The target was a bacterial DUF159 family protein.

Target sequence: MCGGVFYRANGKDARVYFPNPKATLPVSRKDGSVILLPWGRRKVQAGALPLGGWARLDSIYAGRWDRWFPVPVKLPVLQFMEKDVEGGTHWFDLTTGKWIQGLVARDQHEQRVYVVTVEPEREDAVHDRWPRILS

Starting nanobody, numbered sequentially rather than by an antibody scheme: EVQLVESGGGLVQPGRSLTLSCAASGFIFSSYAMGWYRQAPGKQRELVAAIYGSTINYADSVKGRFTISRDNAKNSIYLQMNSLRPEDTALYYCAARFFDLDLYSYWGQGTQVTVSS

Backbone model:
């Protein structure tokens, strides 16, 4: 699963890992601006939004996210990270014109962003889940 | 214009079976996630079964009793409902779902299923 990203936003470079409770992801807004939203939820964080940092596309289609009013968003990241089964870190570039799809979930108290995931299409994938990449 | 038309509802006794059908038109059928939802009076609409590619999901309350299937050549989905119970009584809706630029759902008008002695 995508455990880290690298992005440039608001004049700053950021390398962000999901286990950090302060982790944020960049989200493109309709007006072209980029905002930072909390990346998912960890067990140490209060709230009712789903634990973890990821949303499976098949779960989204099955309606399992509907109660959190899901909104698809573009995550303008430059790289994402996967760990292999031996704990090795692998960083992957996004080519120009491509972006990771995110899901913004909300309730009456907060909103958080999740990386939308699918089964990998690449033979060099090091994990059985892959971020959904769109053009 | 997108259209989803449900059929096959009716009044049946507990323990009996029904097959619901949904005919789709106005879009590229094979590109959409399809599903069955239901709404009982005074309750919120809930997922019954969904199908996307080879992936199928069922609500816990219908697992083992209901089967969703898809026929891309006929632009149709089906819901085989076995061992029907009074709590399955609801208006059943066919839906097509898309999650790219927005979460968008097309809904049919519904077909009533009533399970009563």
């Amino acid at each position: 699963m995508c455990g880290g990203v690298f992005y440039r936003a608001n004049g700053k470079d950021a390398r962000v890992y999901f286990p950090n409770p302060k982790a944020t992801l960049p989200v493109s807004r309709k007006d072209g601006s980029v905002i930072l939203l909390p990346w998912g939820r960890r067990k140490v964080q209060a709230g009712a939004l789903p634990l973890g940092g990821w949303a499976r596309l098949d779960s989204i289609y099955a309606g399992r996210w509907d109660r959190w009013f899901p909104v698809p968003v573009k995550l303008p990241v430059l790289q994402f990270m996967e760990k292999d089964v031996e704990g090795g870190t692998h960083w992957f570039d996004l080519t120009t014109g491509k972006w990771i799809q995110g899901l913004v979930a909300r309730d009456q108290h907060e909103q958080r962003v999740y990386v939308v995931t699918v089964e990998p299409e690449r033979e060099d994938a090091v994990h059985d889940r892959w971020p959904r990449i769109l053009s | 214009e997108v259209q989803l038309v449900e059929s096959g509802g009716g009044l049946v006794q507990p323990g009996r079976s029904l097959t619901l059908s949904c005919a789709a038109s106005g879009f590229i059928f094979s590109s959409y996630a399809m599903g069955w939802y239901r709404q009982a009076p005074g309750k919120q609409r809930e997922l019954v079964a969904a199908i996307y590619g080879s992936t199928i999901n069922y609500a816990d309350s219908v697992k083992g009793r209901f089967t969703i299937s898809r026929d891309n050549a006929k632009n149709s989905i089906y819901l085989q409902m076995n061992s029907l119970r009074p709590e399955d009584t609801a208006l059943y809706y066919c839906a097509a779902r898309f999650f790219d630029l927005d979460l968008y759902s097309y809904w049919g008008q519904g077909t009533q299923v009533t399970v009563s002695s």

All structures and effects on binding described here were computed predictions, plausible estimates rather than measurements.

The first mutant, Y52S, replaced a tyrosine in the binder's CDR2 that lay against Tyr61, in a helical part of the target. The mutation was predicted to impair binding, and the starting design remained the current lead. No reliable complex emerged for the mutant. Serine kept a hydroxyl group but lacked the ring, which suggested that the broad aromatic surface was the useful part of Tyr52.

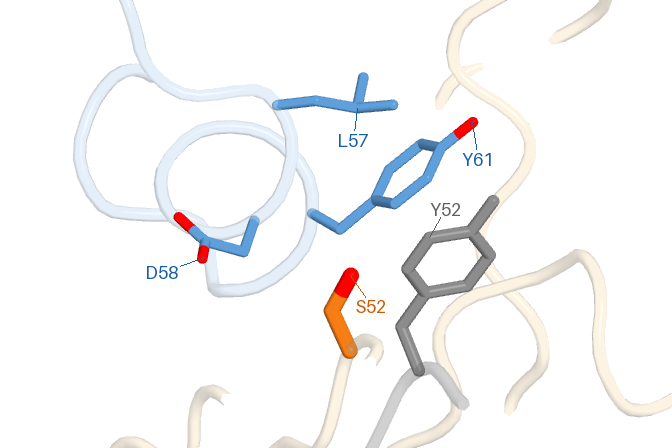
Y52S is shown with the old side chain in gray, the new one in orange, and target Leu57, Asp58 and Tyr61 in blue. Dashes in these pictures mark polar contacts in a single prediction; some don't hold up in repeat predictions, and the text doesn't count them.

F99Y added a hydroxyl group to Phe99 in CDR3. This phenylalanine nestled among target Leu57, Ile60 and Tyr61 on the helical side and Val71, Pro72, Gln101 and Leu103 on the strands, while its backbone hydrogen-bonded to target Gln101 and Arg132. Predicted affinity decreased. The mutant could not be placed with confidence, perhaps because this largely hydrophobic pocket offered neither room nor a good partner for the hydroxyl.

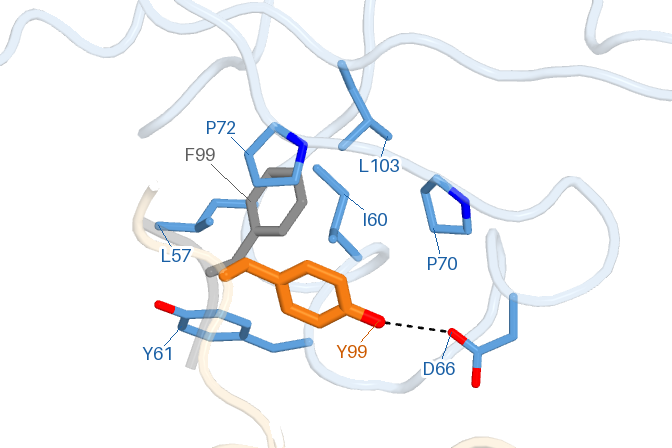
F99Y is shown among target Leu57, Ile60, Tyr61, Asp66, Pro70, Pro72 and Leu103.

N57L+F99S+D102P changed the same phenylalanine together with binder Asn57, which rested on target Ala62, and binder Asp102, which only grazed target Pro72. This mutant was expected to be a weaker binder, and its position on the target was uncertain. Serine would have left the pocket mostly empty and proline might have distorted CDR3, but the three effects could not be separated.

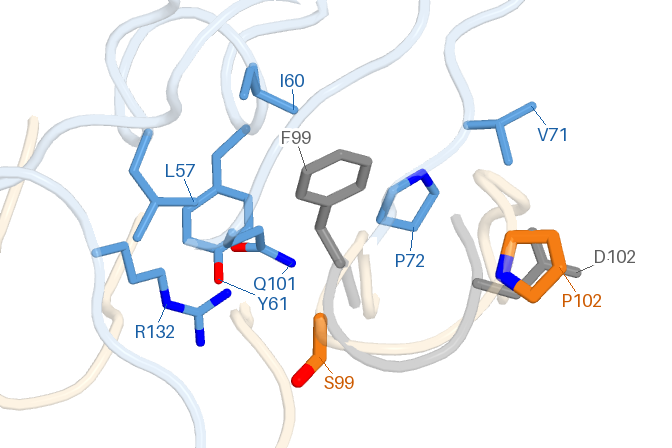
F99S and D102P appear with target Leu57, Ile60, Tyr61, Val71, Pro72, Gln101 and Arg132.

In Y52V+F99V+D102S, valines replaced two rings that met target Tyr61, and serine replaced the aspartate near target Pro72. The combination was predicted to weaken binding and gave no dependable pose. Valine, although hydrophobic, was probably too short to reach the surfaces that the rings had covered.

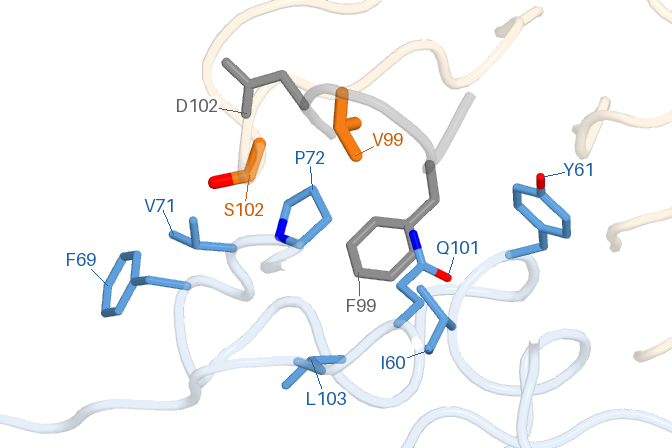
F99V and D102S are overlaid on the lead's pose with target Ile60, Tyr61, Phe69, Val71, Pro72, Gln101 and Leu103.

Y52R+T55N+L103D altered binder Tyr52, Thr55 and Leu103, which touched target Tyr61, Asp58 and Pro70, respectively. Together the mutations were predicted to diminish binding. The new contacts could not be established, although placing charged groups against an aromatic ring and a proline may have cost hydrophobic packing.

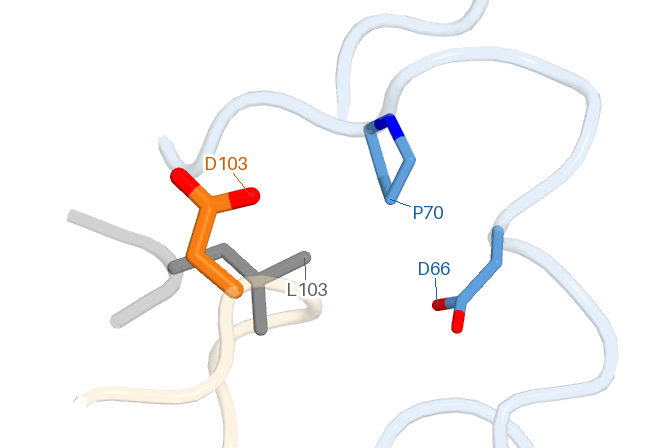
L103D is overlaid on the lead's pose beside target Asp66 and Pro70.

N57E+R97N+F99R replaced the asparagine on target Ala62, the pocket phenylalanine, and binder Arg97, which formed a salt bridge with target Asp66. Predicted affinity fell, and no convincing arrangement of the two proteins was found. Asparagine could not preserve the ion pair, and arginine would have brought a charge into the pocket. Either change, or the new glutamate, could have been responsible.

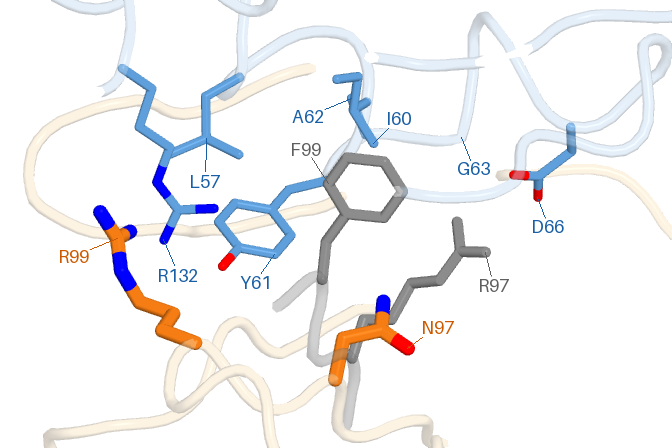
F99R and R97N are overlaid on the lead's pose with target Leu57, Ile60, Tyr61, Ala62, Gly63, Asp66 and Arg132.

N57W exchanged only the CDR2 asparagine that lay on target Ala62. A weaker binder was expected from this change. The tryptophan's contacts remained unresolved, but its large indole ring plausibly fitted poorly where a compact, polar amide had sat against the helix.

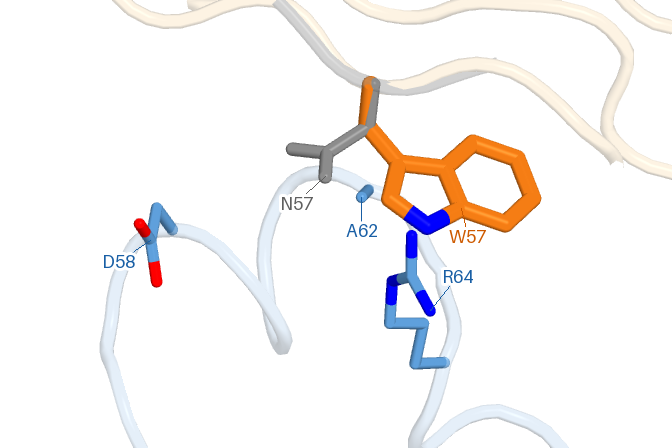
N57W is overlaid on the lead's pose near target Asp58, Ala62 and Arg64.

F99E put a carboxylate in place of the ring held between the target's helical and strand residues. The substitution was predicted to impair binding and left the complex poorly defined. Stripping water from a charged group is costly, and the pocket's nonpolar walls presumably offered little in return.

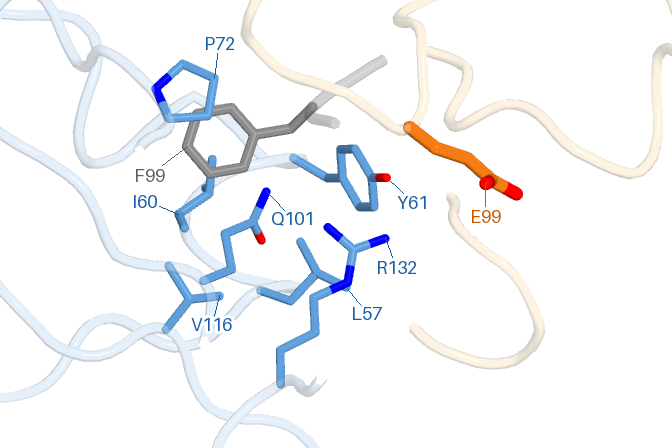
F99E is overlaid on the lead's pose with target Leu57, Ile60, Tyr61, Pro72, Gln101, Val116 and Arg132.

F99R+D100E+L101Y rewrote three consecutive CDR3 residues: Phe99 in the pocket, Asp100 in a salt bridge with target Arg132, and Leu101 in slight contact with target Pro72. The result was a decrease in predicted affinity, without a trustworthy pose. Because glutamate preserved the negative charge and Leu101 had made little contact, the loss of Phe99 was the likeliest cause, though this mutant did not isolate it.

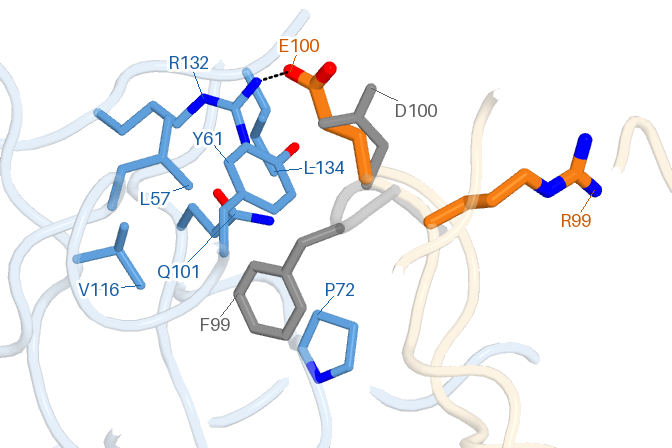
F99R and D100E appear with target Leu57, Tyr61, Pro72, Gln101, Val116, Arg132 and Leu134.

F99T substituted a small, branched side chain for the ring that had reached target Leu57, Ile60 and their neighbors. Binding was predicted to weaken, and the mutant had no well-determined position. Threonine carried no charge, so the result suggested that the pocket needed to be filled with nonpolar bulk as well as kept neutral.

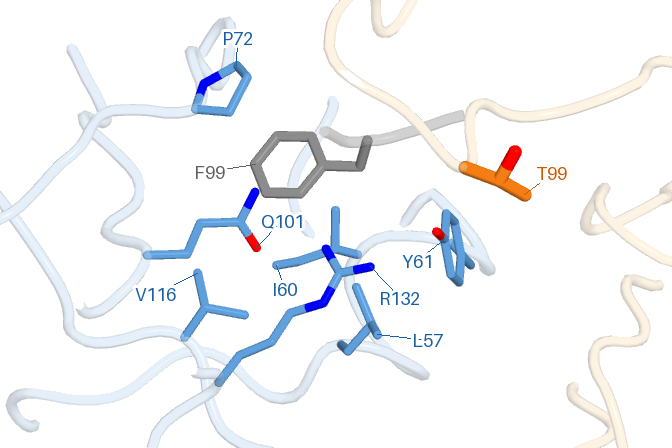
F99T is overlaid on the lead's pose with target Leu57, Ile60, Tyr61, Pro72, Gln101, Val116 and Arg132.

A50L enlarged a CDR2 alanine that sat against target Ala62. The mutation was predicted to diminish binding. With no reliable structure to inspect, the reason stayed unclear, although leucine may have been hard to accommodate in the interface as it was then arranged.

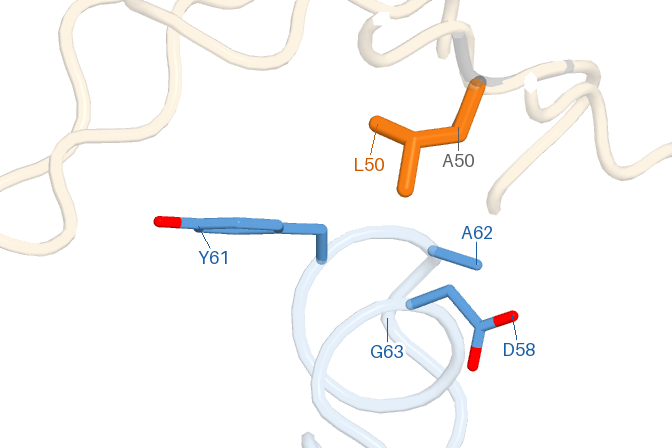
A50L is overlaid on the lead's pose beside target Asp58, Tyr61, Ala62 and Gly63.

N57V replaced the asparagine on target Ala62 with a hydrophobic residue of similar size. This mutant was expected to bind more weakly than the current lead and could not be positioned securely. Since both valine and tryptophan lowered predicted affinity on their own, bulk alone was an unlikely explanation, and the polar amide itself probably mattered.

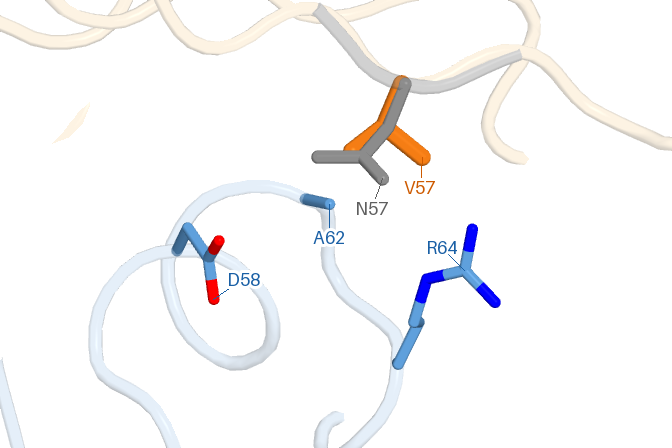
N57V is overlaid on the lead's pose near target Asp58, Ala62 and Arg64.

D100G removed the CDR3 side chain that formed the salt bridge with target Arg132. Predicted affinity increased greatly, and the mutant became the current lead. Gly100 only brushed target Pro72 and Gln101, and binder Leu103 lost its packing against target Pro70. However, binder Arg97 and the framework residue Tyr37 both gained hydrogen bonds to the backbone of target Tyr61. Glycine permits backbone conformations that other residues resist, so it may have let the loop and its neighbors settle more favorably against the helix. That adjustment was apparently worth more than the salt bridge.

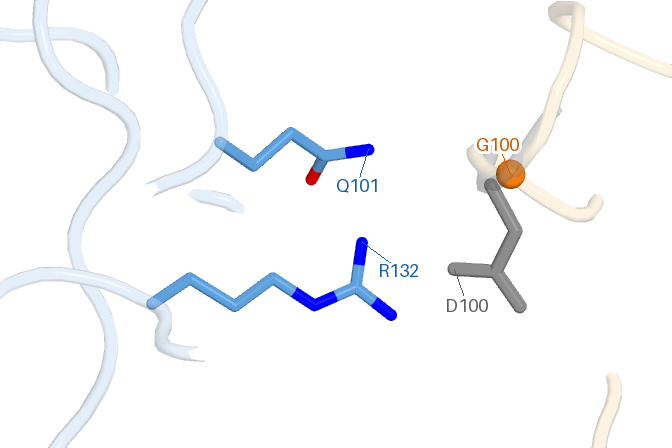
D100G is shown beside target Gln101 and Arg132.

L103F was made on the lead carrying D100G, in which binder Leu103 made only glancing contact with target Asp66, Pro70 and Pro72. The mutation was predicted to strengthen binding and was carried forward. Phe103 lay against target Ile60, Tyr61, Pro70 and Pro72, although the hydrogen bond from binder Arg97 to the target Tyr61 backbone disappeared. The larger, flat ring probably spanned a nonpolar patch that leucine had scarcely reached, and prolines often make good partners for aromatic side chains.

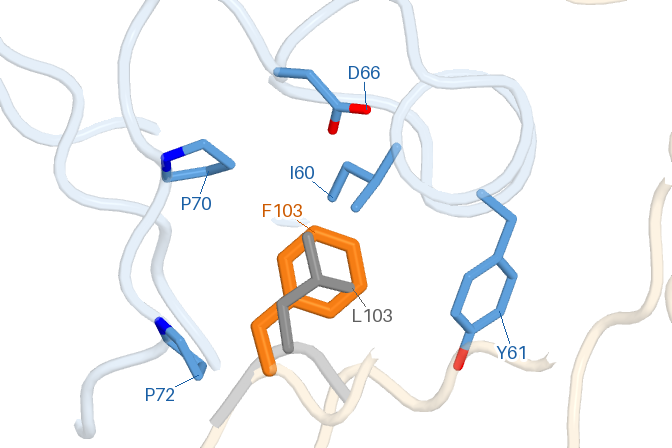
L103F is shown with target Ile60, Tyr61, Asp66, Pro70 and Pro72.

Y52L+F98V+F99L turned three aromatic binder residues into aliphatic ones. In the current lead, Tyr52 rested on target Leu57 and Tyr61, Phe98 lightly touched target Tyr61, and Phe99 filled its pocket while its backbone hydrogen-bonded to target Tyr61, Gln101 and Arg132. The combination was predicted to impair binding severely and was not kept. No credible complex was obtained. All three replacements were hydrophobic, which suggested that ring size and shape mattered, although no single mutation could be blamed.

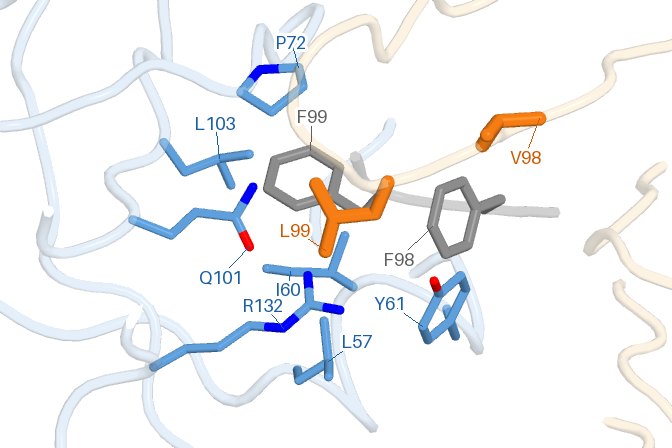
F99L and F98V appear with target Leu57, Ile60, Tyr61, Pro72, Gln101, Leu103 and Arg132.

A33G+I56T+D102S changed one residue in each CDR. Binder Ala33 lay against target Tyr61, Ile56 had no consistent contact with the target, and Asp102 skimmed target Pro72. The set was predicted to boost binding, and all three mutations joined the current lead. Gly33 kept only a faint contact with Tyr61, Thr56 still had no regular partner, and Ser102 remained at the edge of Pro72. Elsewhere, binder Ala50 gained packing against target Ala62. Removing a methyl group or a charge might have eased the fit, but these contacts did not clearly explain the gain or assign it to one mutation.

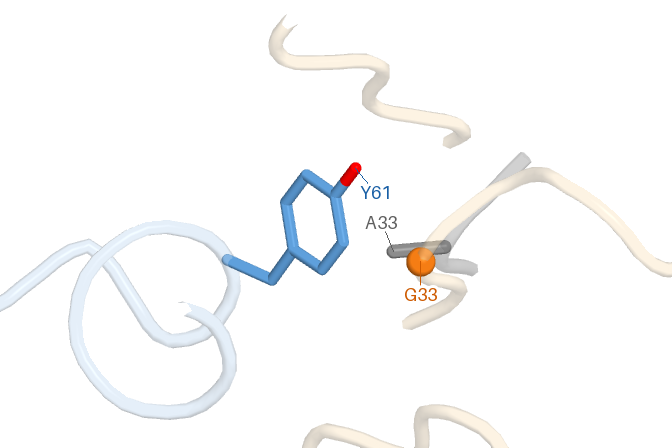
A33G is shown next to target Tyr61.

A50L was then made in this new background, again replacing an alanine that touched target Ala62. Predicted affinity was essentially unchanged, so the current lead kept Ala50. Leu50 reached target Asp58 and Tyr61, binder Tyr37 gained packing against target Ala62, and binder Arg97 recovered its hydrogen bond to the target Tyr61 backbone. In exchange, binder Thr55 and Asn57 lost their packing against target Asp58 and Ala62, respectively. The gains and losses seemed to cancel. The same mutation had lowered predicted affinity in the starting design, so its effect appeared to depend on the surrounding residues.

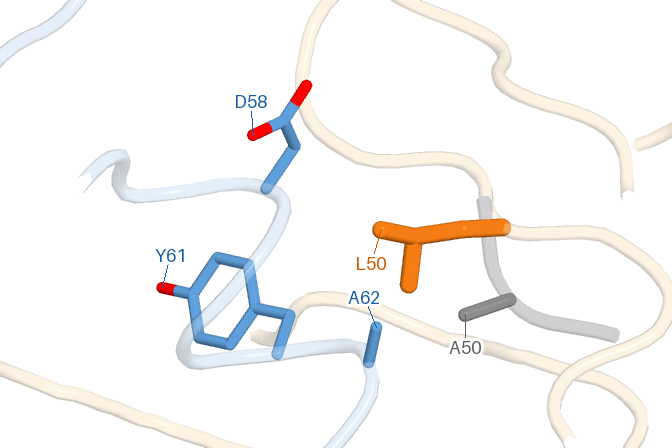
A50L is shown with target Asp58, Tyr61 and Ala62.

The best design overall carried A33G+I56T+D100G+D102S+L103F. It was expected to be a much stronger binder than the starting nanobody, and its interface was predicted with confidence.

Final sequence: EVQLVESGGGLVQPGRSLTLSCAASGFIFSSYGMGWYRQAPGKQRELVAAIYGSTTNYADSVKGRFTISRDNAKNSIYLQMNSLRPEDTALYYCAARFFGLSFYSYWGQGTQVTVSS

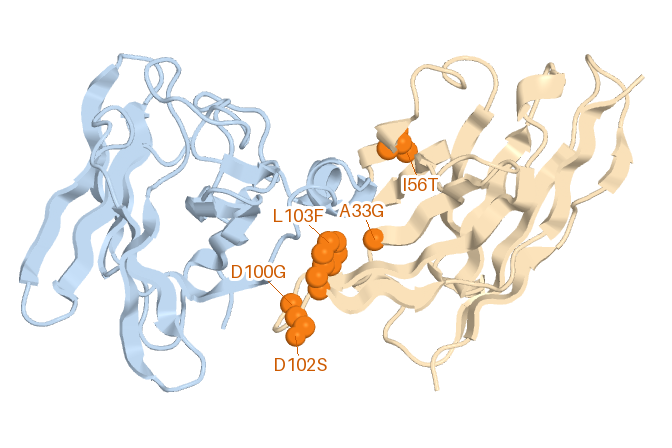
The whole final complex is shown with the target in pale blue, the binder in pale orange, and the side chains that differ from the start as orange spheres.

Taken together, the predictions favored a binder that gathered aromatic rings around target Tyr61 and the adjoining hydrophobic pocket. Binder Phe99 was the anchor, enclosed in the final complex by target Leu57, Ile60, Tyr61, Val71, Pro72, Gln101, Leu103 and Val116 and secured by backbone hydrogen bonds. Phenylalanine at binder position 103 extended the nonpolar contact over target Ile60, Tyr61 and Pro70, while tyrosine at position 52 covered target Leu57 and Tyr61. At binder position 100, glycine was strongly preferred to a salt-bridging aspartate, and its backbone ultimately hydrogen-bonded to target Gln101.

Around this core, the favored design met the target's helical surface mostly with small or polar side chains. Binder Asn57 lay on target Ala62 and hydrogen-bonded to target Arg64, Thr55 met target Asp58, and Arg97 paired with target Asp66, although the latter two binder residues were never mutated alone. Alanine sufficed at position 50, where leucine was neutral at best. The binder's framework also took part, with Tyr37 bonding to the target Tyr61 backbone and Leu47 touching target Ala62. The predictions argued against shrinking Tyr52, making Asn57 hydrophobic, and replacing Phe99 with a smaller or charged residue, or even with tyrosine.